# Fitting a minibinder to a bacterial DUF5069 protein

How can a small protein cover a greasy surface while also accommodating the charges in and around it? This site on a bacterial DUF5069 domain-containing protein mixes leucines and aromatic rings with arginines, a lysine and aspartates. Burying hydrocarbon is generally favorable, but taking water away from a charge has a price.

The target sequence: MDLSQQPPRRWSDTLAGMMWLPRLIDKVRAFQADTLGTYAYPSALDQSFMRRFQLTPAYIERLVRDAASDETIGTAIRARIQLSDEEVHRRCAIFRDKYRLAFAVLDRDDGYVRGLGYPLPQFLQRPLWRWYQRWSAQKASATSV

The starting minibinder, 63 residues long: DDDEVADLRRRANSYASRLYSLPISPRTRKAVRILEELFELADTQRIMRMVVSILEFLLKEAQ

The predicted pose of the binder on its target:
């Protein structure tokens, strides 16, 4: 996985009933390959996710390194944490609600959602638009090489 | 790159602190707290740069 060339999977994508997990796997693979680009691992969101699901960076990094597929990773995690489907869903809902604003920002930053309509107060929309234009110009210049 | 992140953190902290020292509206104060949280939760350096840029804008508006 080379995160300098593409975003990780979207924050809302699920594996084994857990949101964020596909994104985390992409970032761990990129971390182990030294191809994170501008993405952070472990970010504060990665750590918050792992704490909510009784996981550690050491465990996830070993599991991703050794597993043959995402399905194997998801199955192993579910076997380890032994949470019911209902409890996994409940914890995902809490995580989603707590970080709703940050996730909306990620969608724009990753490019999954286009436009300037961040869920921020109206008076911040103008500086967001100016920053977004500068970032878009920088991205276009970098890709022209 | 670690140097850039450290610089961004220093600037974000400085701008936020200076904003808190000014007679900013409750709306602006809440926005500064939101931006600080977004910086801490940033999944990329791009988000960190965005937060710093917006904090700088708010500071210029408030002075």
């Amino acid at each position: 996985m080379d995160l300098s060339q593409q975003p990780p999977r979207r924050w809302s994508d699920t594996l084994a009933g857990m949101m964020w997990l596909p994104r985390l796997i992409d970032k761990v693979r990129a971390f182990q390959a030294d191809t994170l680009g501008t993405y952070a691992y472990p970010s504060a969101l990665d750590q918050s996710f792992m704490r909510r699901f009784q996981l550690t960076p050491a465990y996830i990094e070993r599991l991703v390194r050794d597993a043959a597929s995402d399905e194997t990773i998801g199955t192993a995690i579910r076997a380890r944490i032994q949470l019911s489907d209902e409890e996994v869903h409940r914890r995902c809902a809490i995580f989603r609600d707590k970080y709703r604003l940050a996730f909306a920002v990620l969608d724009r930053d990753d490019g999954y959602v286009r436009g300037l309509g961040y869920p921020l107060p109206q008076f911040l929309q103008r500086p967001l638009w100016r920053w977004y234009q500068r970032w878009s110009a920088q991205k276009a210049s970098a890709t022209s090489v | 790159d670690d140097d850039e992140v450290a610089d961004l953190r220093r600037r974000a902290n400085s701008y936020a602190s200076r904003l808190y020292s000014l007679p900013i509206s409750p709306r602006t104060r809440k926005a500064v707290r939101i931006l600080e949280e977004l910086f801490e939760l940033a999944d990329t350096q791009r988000i960190m740069r965005m937060v710093v840029s917006i904090l700088e804008f708010l500071l210029k508006e408030a002075q």

Every structure here, and every gain, loss or lack of effect, is computed rather than measured. Each step alters the current lead, the best design so far, and is compared with it.

## 1. R46I + I47R

What happens if two neighbors in the binder's third helix trade side chains? Arg46 forms a salt bridge with target Asp109 and lies against target Trp131 and Trp135, while Ile47 rests on target Val105 and Asp109.

The swap is predicted to be severely damaging, and the starting design remains the current lead. No reliable placement emerges for the variant. Plausibly it both loses a charge pair and pushes a charge against hydrocarbon, but the two effects cannot be separated.

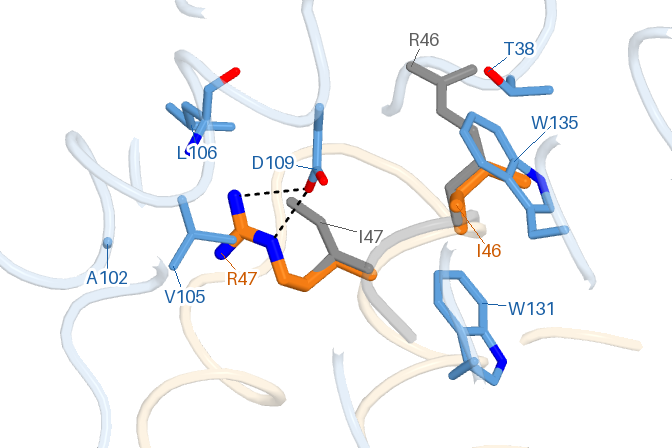
R46I + I47R near target Val105, Asp109 and Trp131, with old side chains gray, new ones orange and target residues blue. These views use one predicted model apiece and draw its polar contacts as dashes; the text counts only contacts that most of the models share.

## 2. S53G

Binder Ser53, in helix 3, hydrogen-bonds to target Arg134. What follows from removing its side chain?

The variant comes out ahead in the prediction and becomes the current lead. Gly53 only grazes target Trp131, binder Arg46 loses contact with that ring, and binder Lys60 now sits near the like charge of target Arg134. These contacts do not explain the gain.

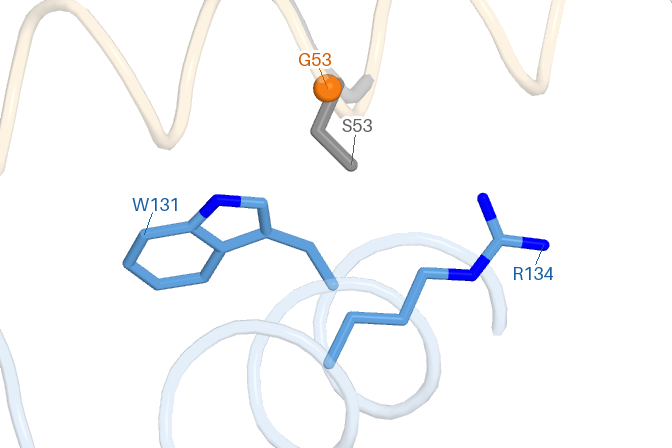
S53G beside target Trp131 and Arg134.

## 3. L35K + D43A

Binder Leu35, in helix 2, touches target Leu124. Asp43, in the following loop, meets the target in several ways: salt bridges to Arg23 and Lys27, hydrogen bonds to Ser43 and the Ala40 backbone, and contact with Trp20 and Leu106, all near the like-charged Asp46. How do lysine and alanine fare in their places?

This is a far poorer predicted binder, with no dependable docked structure, and it is dropped. Alanine cannot form salt bridges and lysine is ill suited to a leucine neighbor, so either change could be responsible.

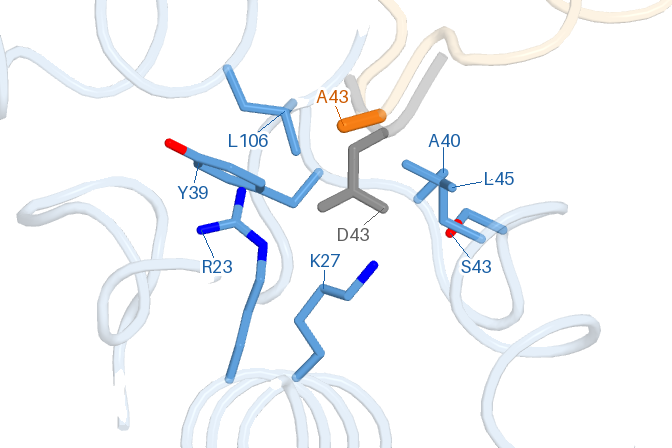
D43A, laid onto the earlier design's pose, among target Arg23, Lys27 and Ser43.

## 4. Q45T + K60E

Binder Gln45 begins helix 3 with a backbone hydrogen bond to target Thr38, and Lys60 lies near target Arg134 at the far end. What comes of shortening one and reversing the other's charge?

Together the changes are predicted to stabilize the complex, and both are carried forward. Thr45 keeps the backbone bond and Glu60 forms a salt bridge with target Arg134, although binder Leu41 loses touch with target Ala102. Turning repulsion into attraction is a likely contributor, but neither change is tested alone.

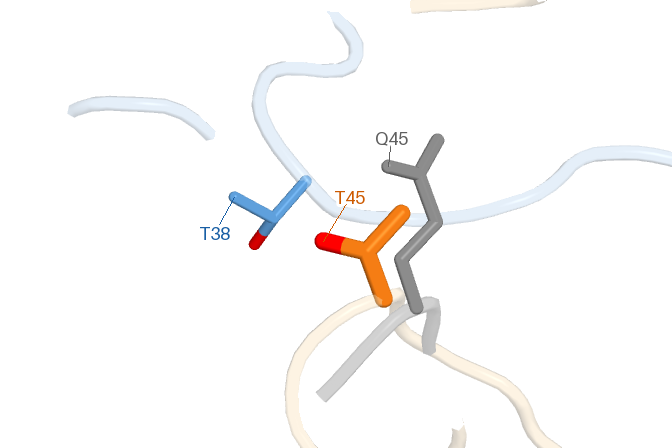
Q45T next to target Thr38.

## 5. T44I

In the binder's loop, Thr44 leans on target Tyr39 and hydrogen-bonds to target Asp109. Can isoleucine, which branches the same way, stand in?

The change is predicted to be highly damaging, so threonine stays. The modelled complex is too uncertain to show new contacts. Isoleucine has no hydroxyl to offer the target's carboxylate, and its extra bulk may also crowd the loop.

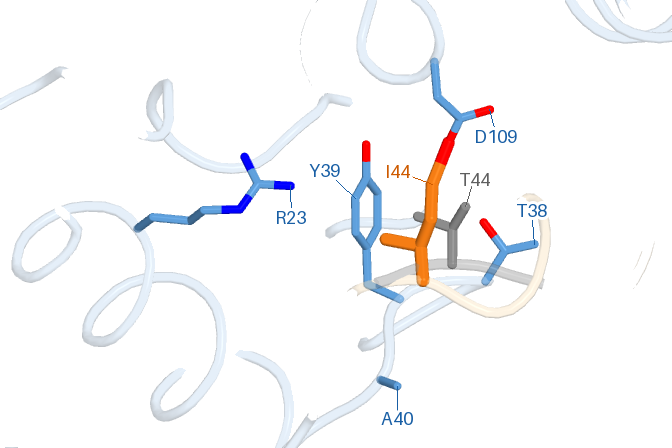
T44I with target Thr38, Tyr39 and Asp109.

## 6. T44S + F57I

Suppose binder Thr44, still against target Tyr39 and Asp109, becomes serine. And what if Phe57 in helix 3, now lying on target Arg130, Trp131 and Arg134, also becomes isoleucine?

The pair is predicted to be advantageous and joins the current lead. Ser44 preserves both loop contacts, supporting the idea that the hydroxyl matters. Ile57 keeps the ring's partners and adds target Pro127. Binder Arg46 and Glu61 settle against target Tyr39 and Arg130 respectively, while binder Glu56 loses its salt bridge to target Arg134. Smaller side chains may allow a closer fit, though the credit cannot be divided.

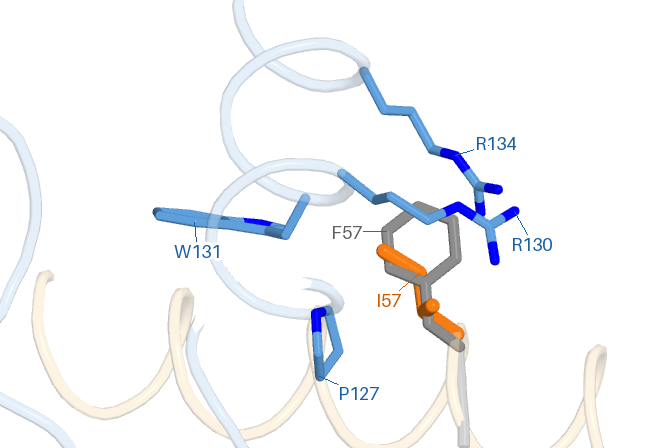
F57I among target Pro127, Arg130, Trp131 and Arg134.

## 7. R49L + I54V

Along binder helix 3, Arg49 brushes target Thr38 and Trp131, and Ile54 sits against target Pro127 and Leu128. What does removing a charge and trimming a carbon do?

Both changes are predicted to be tolerated, leaving the current lead in place. Leu49 makes only a glancing contact with target Trp131. Val54 retains its partners and reaches that same ring, while binder Met50 picks up target Leu120. Position 49 seems peripheral, and valine apparently does much the same job as isoleucine.

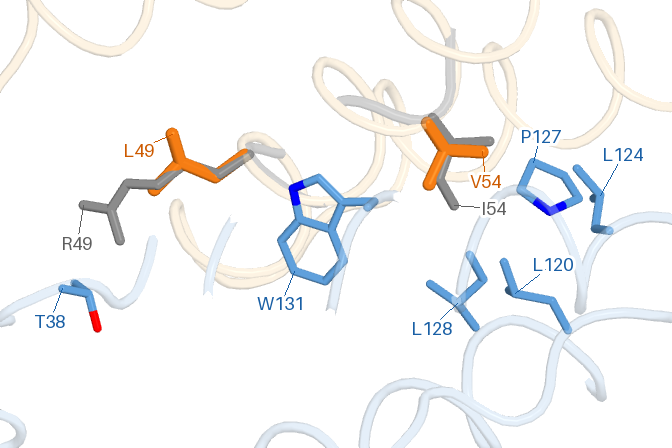
R49L + I54V near target Thr38, Pro127, Leu128 and Trp131.

## 8. A42G + M50Q

Ala42 in the binder's loop skims target Ala40 and Ser43, while Met50 in helix 3 nestles among target Tyr118, Leu128 and Trp131. How does the complex respond to glycine and glutamine?

The variant falls far behind in the prediction and is set aside. Gly42 keeps the light contacts, but Gln50 loses target Tyr118, and contacts shift around binder Leu38, Leu41 and Ile54. A polar amide probably suits this nonpolar pocket poorly, though glycine may also loosen the loop.

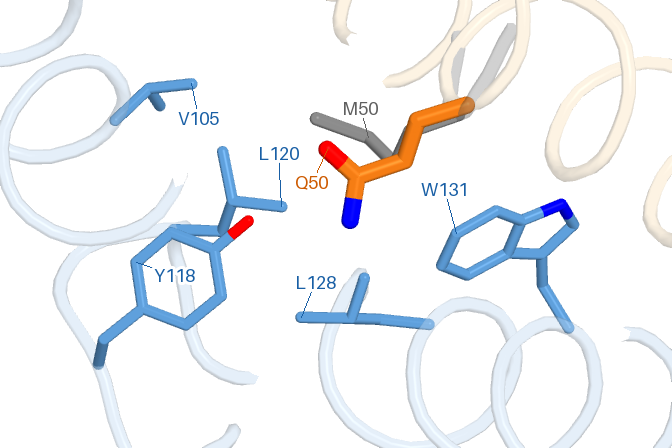
M50Q among target Tyr118, Leu128 and Trp131.

## 9. E40R + D43W

Binder Glu40, in helix 2, lightly touches target Ala44, and Asp43 pairs with target Arg23 and Lys27. What if they become arginine and tryptophan?

These changes are predicted to destabilize the complex greatly, and neither is kept. Arg40 only brushes target Ala44 and Tyr99. Trp43 retains the backbone bond, lies against target Leu45, Ala102, Val105 and Leu106, and hydrogen-bonds to target Asp109. However, the salt bridges vanish, and binder Ser44 and Arg46 no longer rest against target Tyr39. Added nonpolar contact apparently cannot repay those losses.

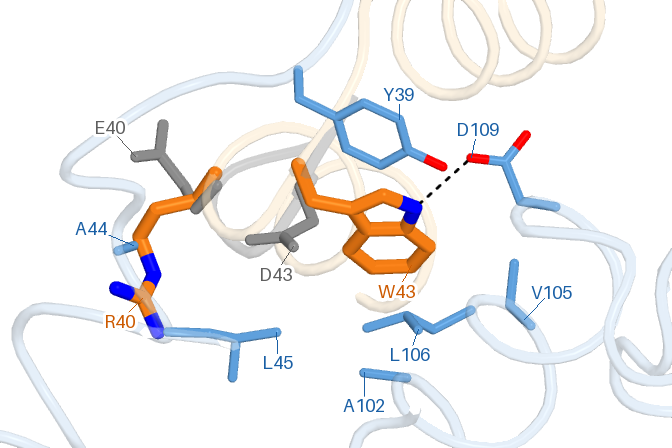
E40R + D43W with target Ala44, Leu45, Leu106 and Asp109.

## 10. I57V

Binder Ile57 contacts target Pro127, Arg130, Trp131 and Arg134. Does one carbon fewer make a difference?

The prediction is essentially unchanged, and Ile57 stays. Val57 no longer reaches target Arg134 but holds the other contacts, which seem to be enough.

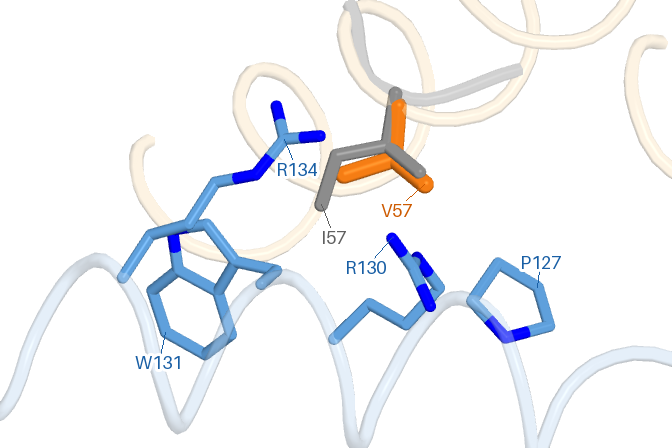
I57V beside target Pro127, Arg130, Trp131 and Arg134.

## 11. E40I + D43R

What about isoleucine for binder Glu40, at the edge of target Ala44, together with arginine for Asp43, the partner of target Arg23 and Lys27?

The result is a much poorer predicted binder, and the current lead stands. Its position on the target is unresolved, so chemistry must supply the inference: Arg43 would bring a long, positive side chain toward groups that are already positive.

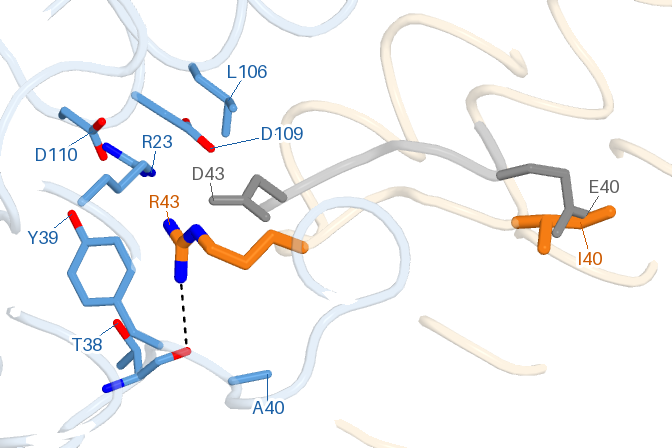
E40I + D43R with target Arg23, Tyr39 and Asp109.

## 12. E40L

Binder Glu40 has just its faint contact with target Ala44. What happens when it alone changes, to leucine?

Leucine is predicted to be tolerated, with no advantage to carry forward. Leu40 touches the same alanine just as lightly. Since this acid appears dispensable, suspicion for steps 9 and 11 falls mainly on position 43, although they use different replacements at position 40.

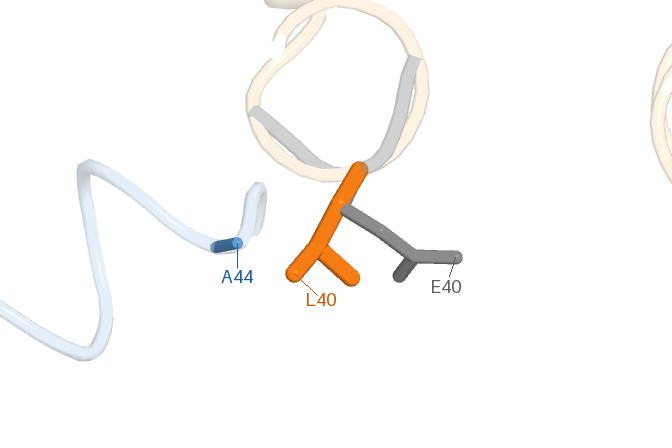
E40L next to target Ala44.

## 13. D43A + E61M

Binder Asp43 bridges to target Arg23 and Lys27, and Glu61, late in helix 3, bridges to target Arg126 and Arg130. How does the design fare with both made neutral?

It comes out far behind in the prediction and is discarded, without a trustworthy arrangement of the chains. Lost charge pairing is the likely cause. The result echoes step 3, though D43A again has a companion that may share the blame.

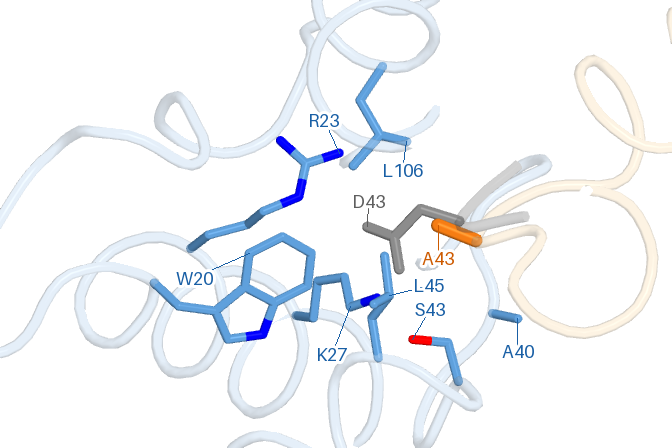
D43A among target Trp20, Arg23, Lys27 and Ser43.

## 14. E60D

Binder Glu60 forms a salt bridge with target Arg134. What does a shorter acid do here?

Aspartate comes out about level in the prediction, so the current lead keeps glutamate. Asp60 makes the same bridge, suggesting that charge matters more than reach when the partner is a flexible arginine.

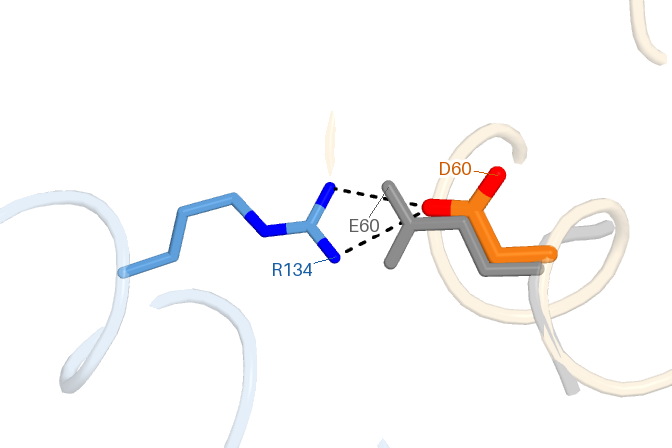
E60D beside target Arg134.

## 15. I34L + E61V

In binder helix 2, Ile34 rests on target Phe123, while in helix 3 Glu61 pairs with target Arg126 and Arg130. Where do leucine and valine leave the design?

The combination is predicted to be damaging and is not adopted. Leu34 moves to target Leu101 and Pro121, binder Leu38 loses target Ala102, and Val61 scarcely reaches target Arg130. The missing salt bridges are a plausible cause, but the rearranged contacts of helix 2 may also count.

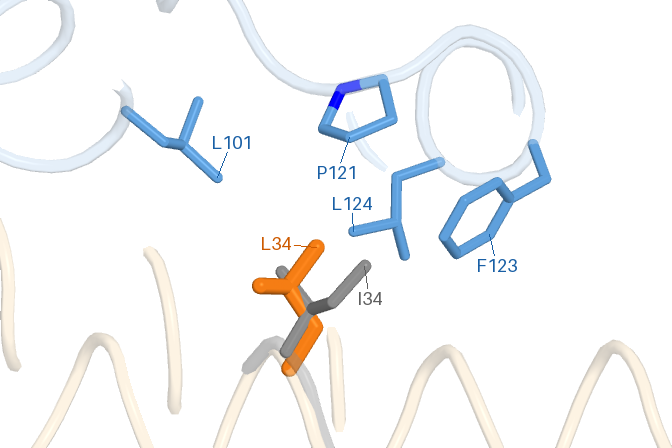
I34L among target Leu101, Pro121, Phe123 and Leu124.

## 16. R46N + I54F

Binder Arg46 now hydrogen-bonds to target Thr38 and Tyr39 as well as pairing with target Asp109. Binder Ile54 lies on target Pro127 and Leu128. What if the first shrinks and the second grows?

This variant is a poorer predicted binder, and the current lead holds. Asn46 has only faint contact with target Thr38 and Asp109, and Phe54 trades target Pro127 for Leu120. Binder Glu60 gains a bridge to target Arg130, but binder Leu35, Leu38 and Met50 each lose a leucine partner. Lost polar bonds, a ring that crowds its neighbors, or both could explain the decline.

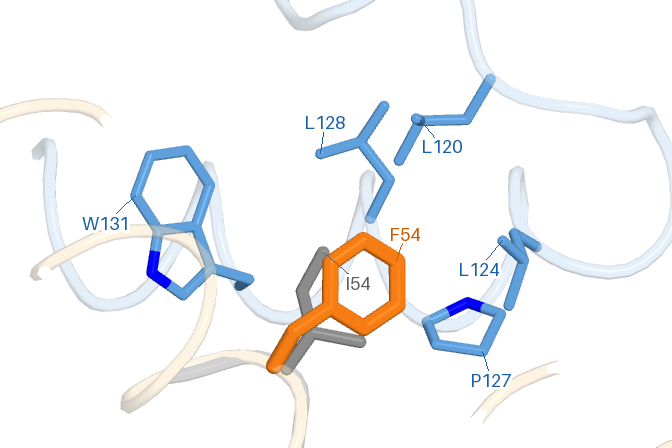
I54F near target Leu120, Pro127 and Leu128.

## 17. T45H

Binder Thr45 bonds to target Thr38, backbone to backbone. Does a histidine ring alter matters?

The change is predicted to be neutral, and threonine remains. His45 keeps the bond and also leans against target Thr38. Glutamine, threonine and histidine all support this link, presumably because it needs no side-chain atoms.

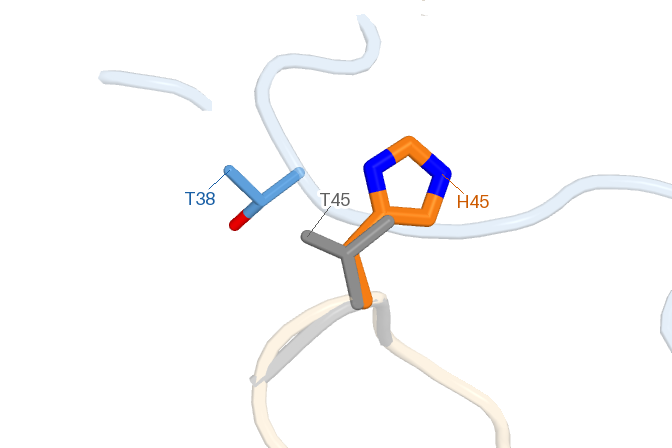
T45H next to target Thr38.

## 18. K30R + L59V

Lys30 in binder helix 2 lies against target Phe123, whereas Leu59 in helix 3 has no consistent partner on the target. What do two conservative changes bring?

They are predicted to be tolerated, without displacing the current lead. Arg30 meets the same ring and Val59 stays out of steady contact, while binder Met50 loses target Leu128. Either long, basic side chain can probably cover the phenylalanine.

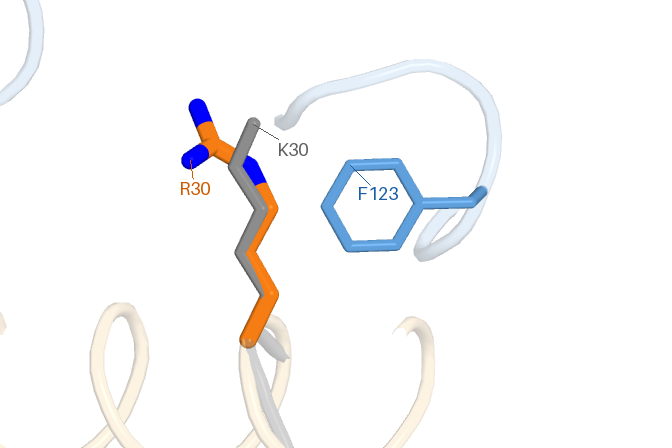
K30R beside target Phe123.

## What does this target want from a binder?

The best design overall is the one from step 6. It carries T44S + Q45T + S53G + F57I + K60E and is a far better predicted binder than the start, with a confidently modelled interface.

Its sequence: DDDEVADLRRRANSYASRLYSLPISPRTRKAVRILEELFELADSTRIMRMVVGILEILLEEAQ

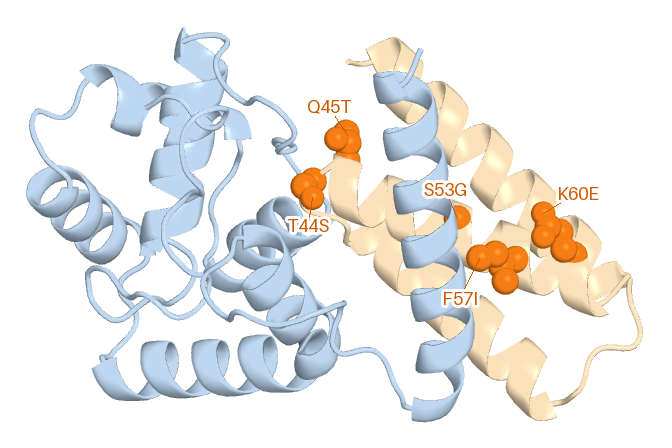
The whole final complex, with the target pale blue, the binder pale orange and side chains that differ from the start as orange spheres.

The predictions favor a precise polar anchor in and beside the binder's loop. That means aspartate at 43 for target Arg23 and Lys27, a small hydroxyl side chain at 44 for target Asp109, and arginine at 46 for target Thr38, Tyr39 and Asp109. Every variant lacking Asp43 falls far behind, although each carries a second change.

They also favor a nonpolar face across helices 2 and 3. Binder Ala31, Ile34 and Leu35 cover target Phe123 and Leu124, binder Leu38 and Leu41 flank target Ala102, and binder Ile47 meets target Val105. Methionine suits binder position 50, and isoleucine or valine suits 54 and 57. Glycine is preferred to serine at 53, for unclear reasons. At the end of helix 3, acids at 60 and 61 complement target Arg126, Arg130 and Arg134.

Binder positions 30, 40, 45, 49 and 59 allow some variety. The predictions argue against removing the acid at 43 or placing a bulkier hydrocarbon at 44. On the less direct evidence of paired changes, they also discourage losing the charge at 46 or 61, putting charged or polar groups at 35, 47 or 50, and fitting a large ring at 54.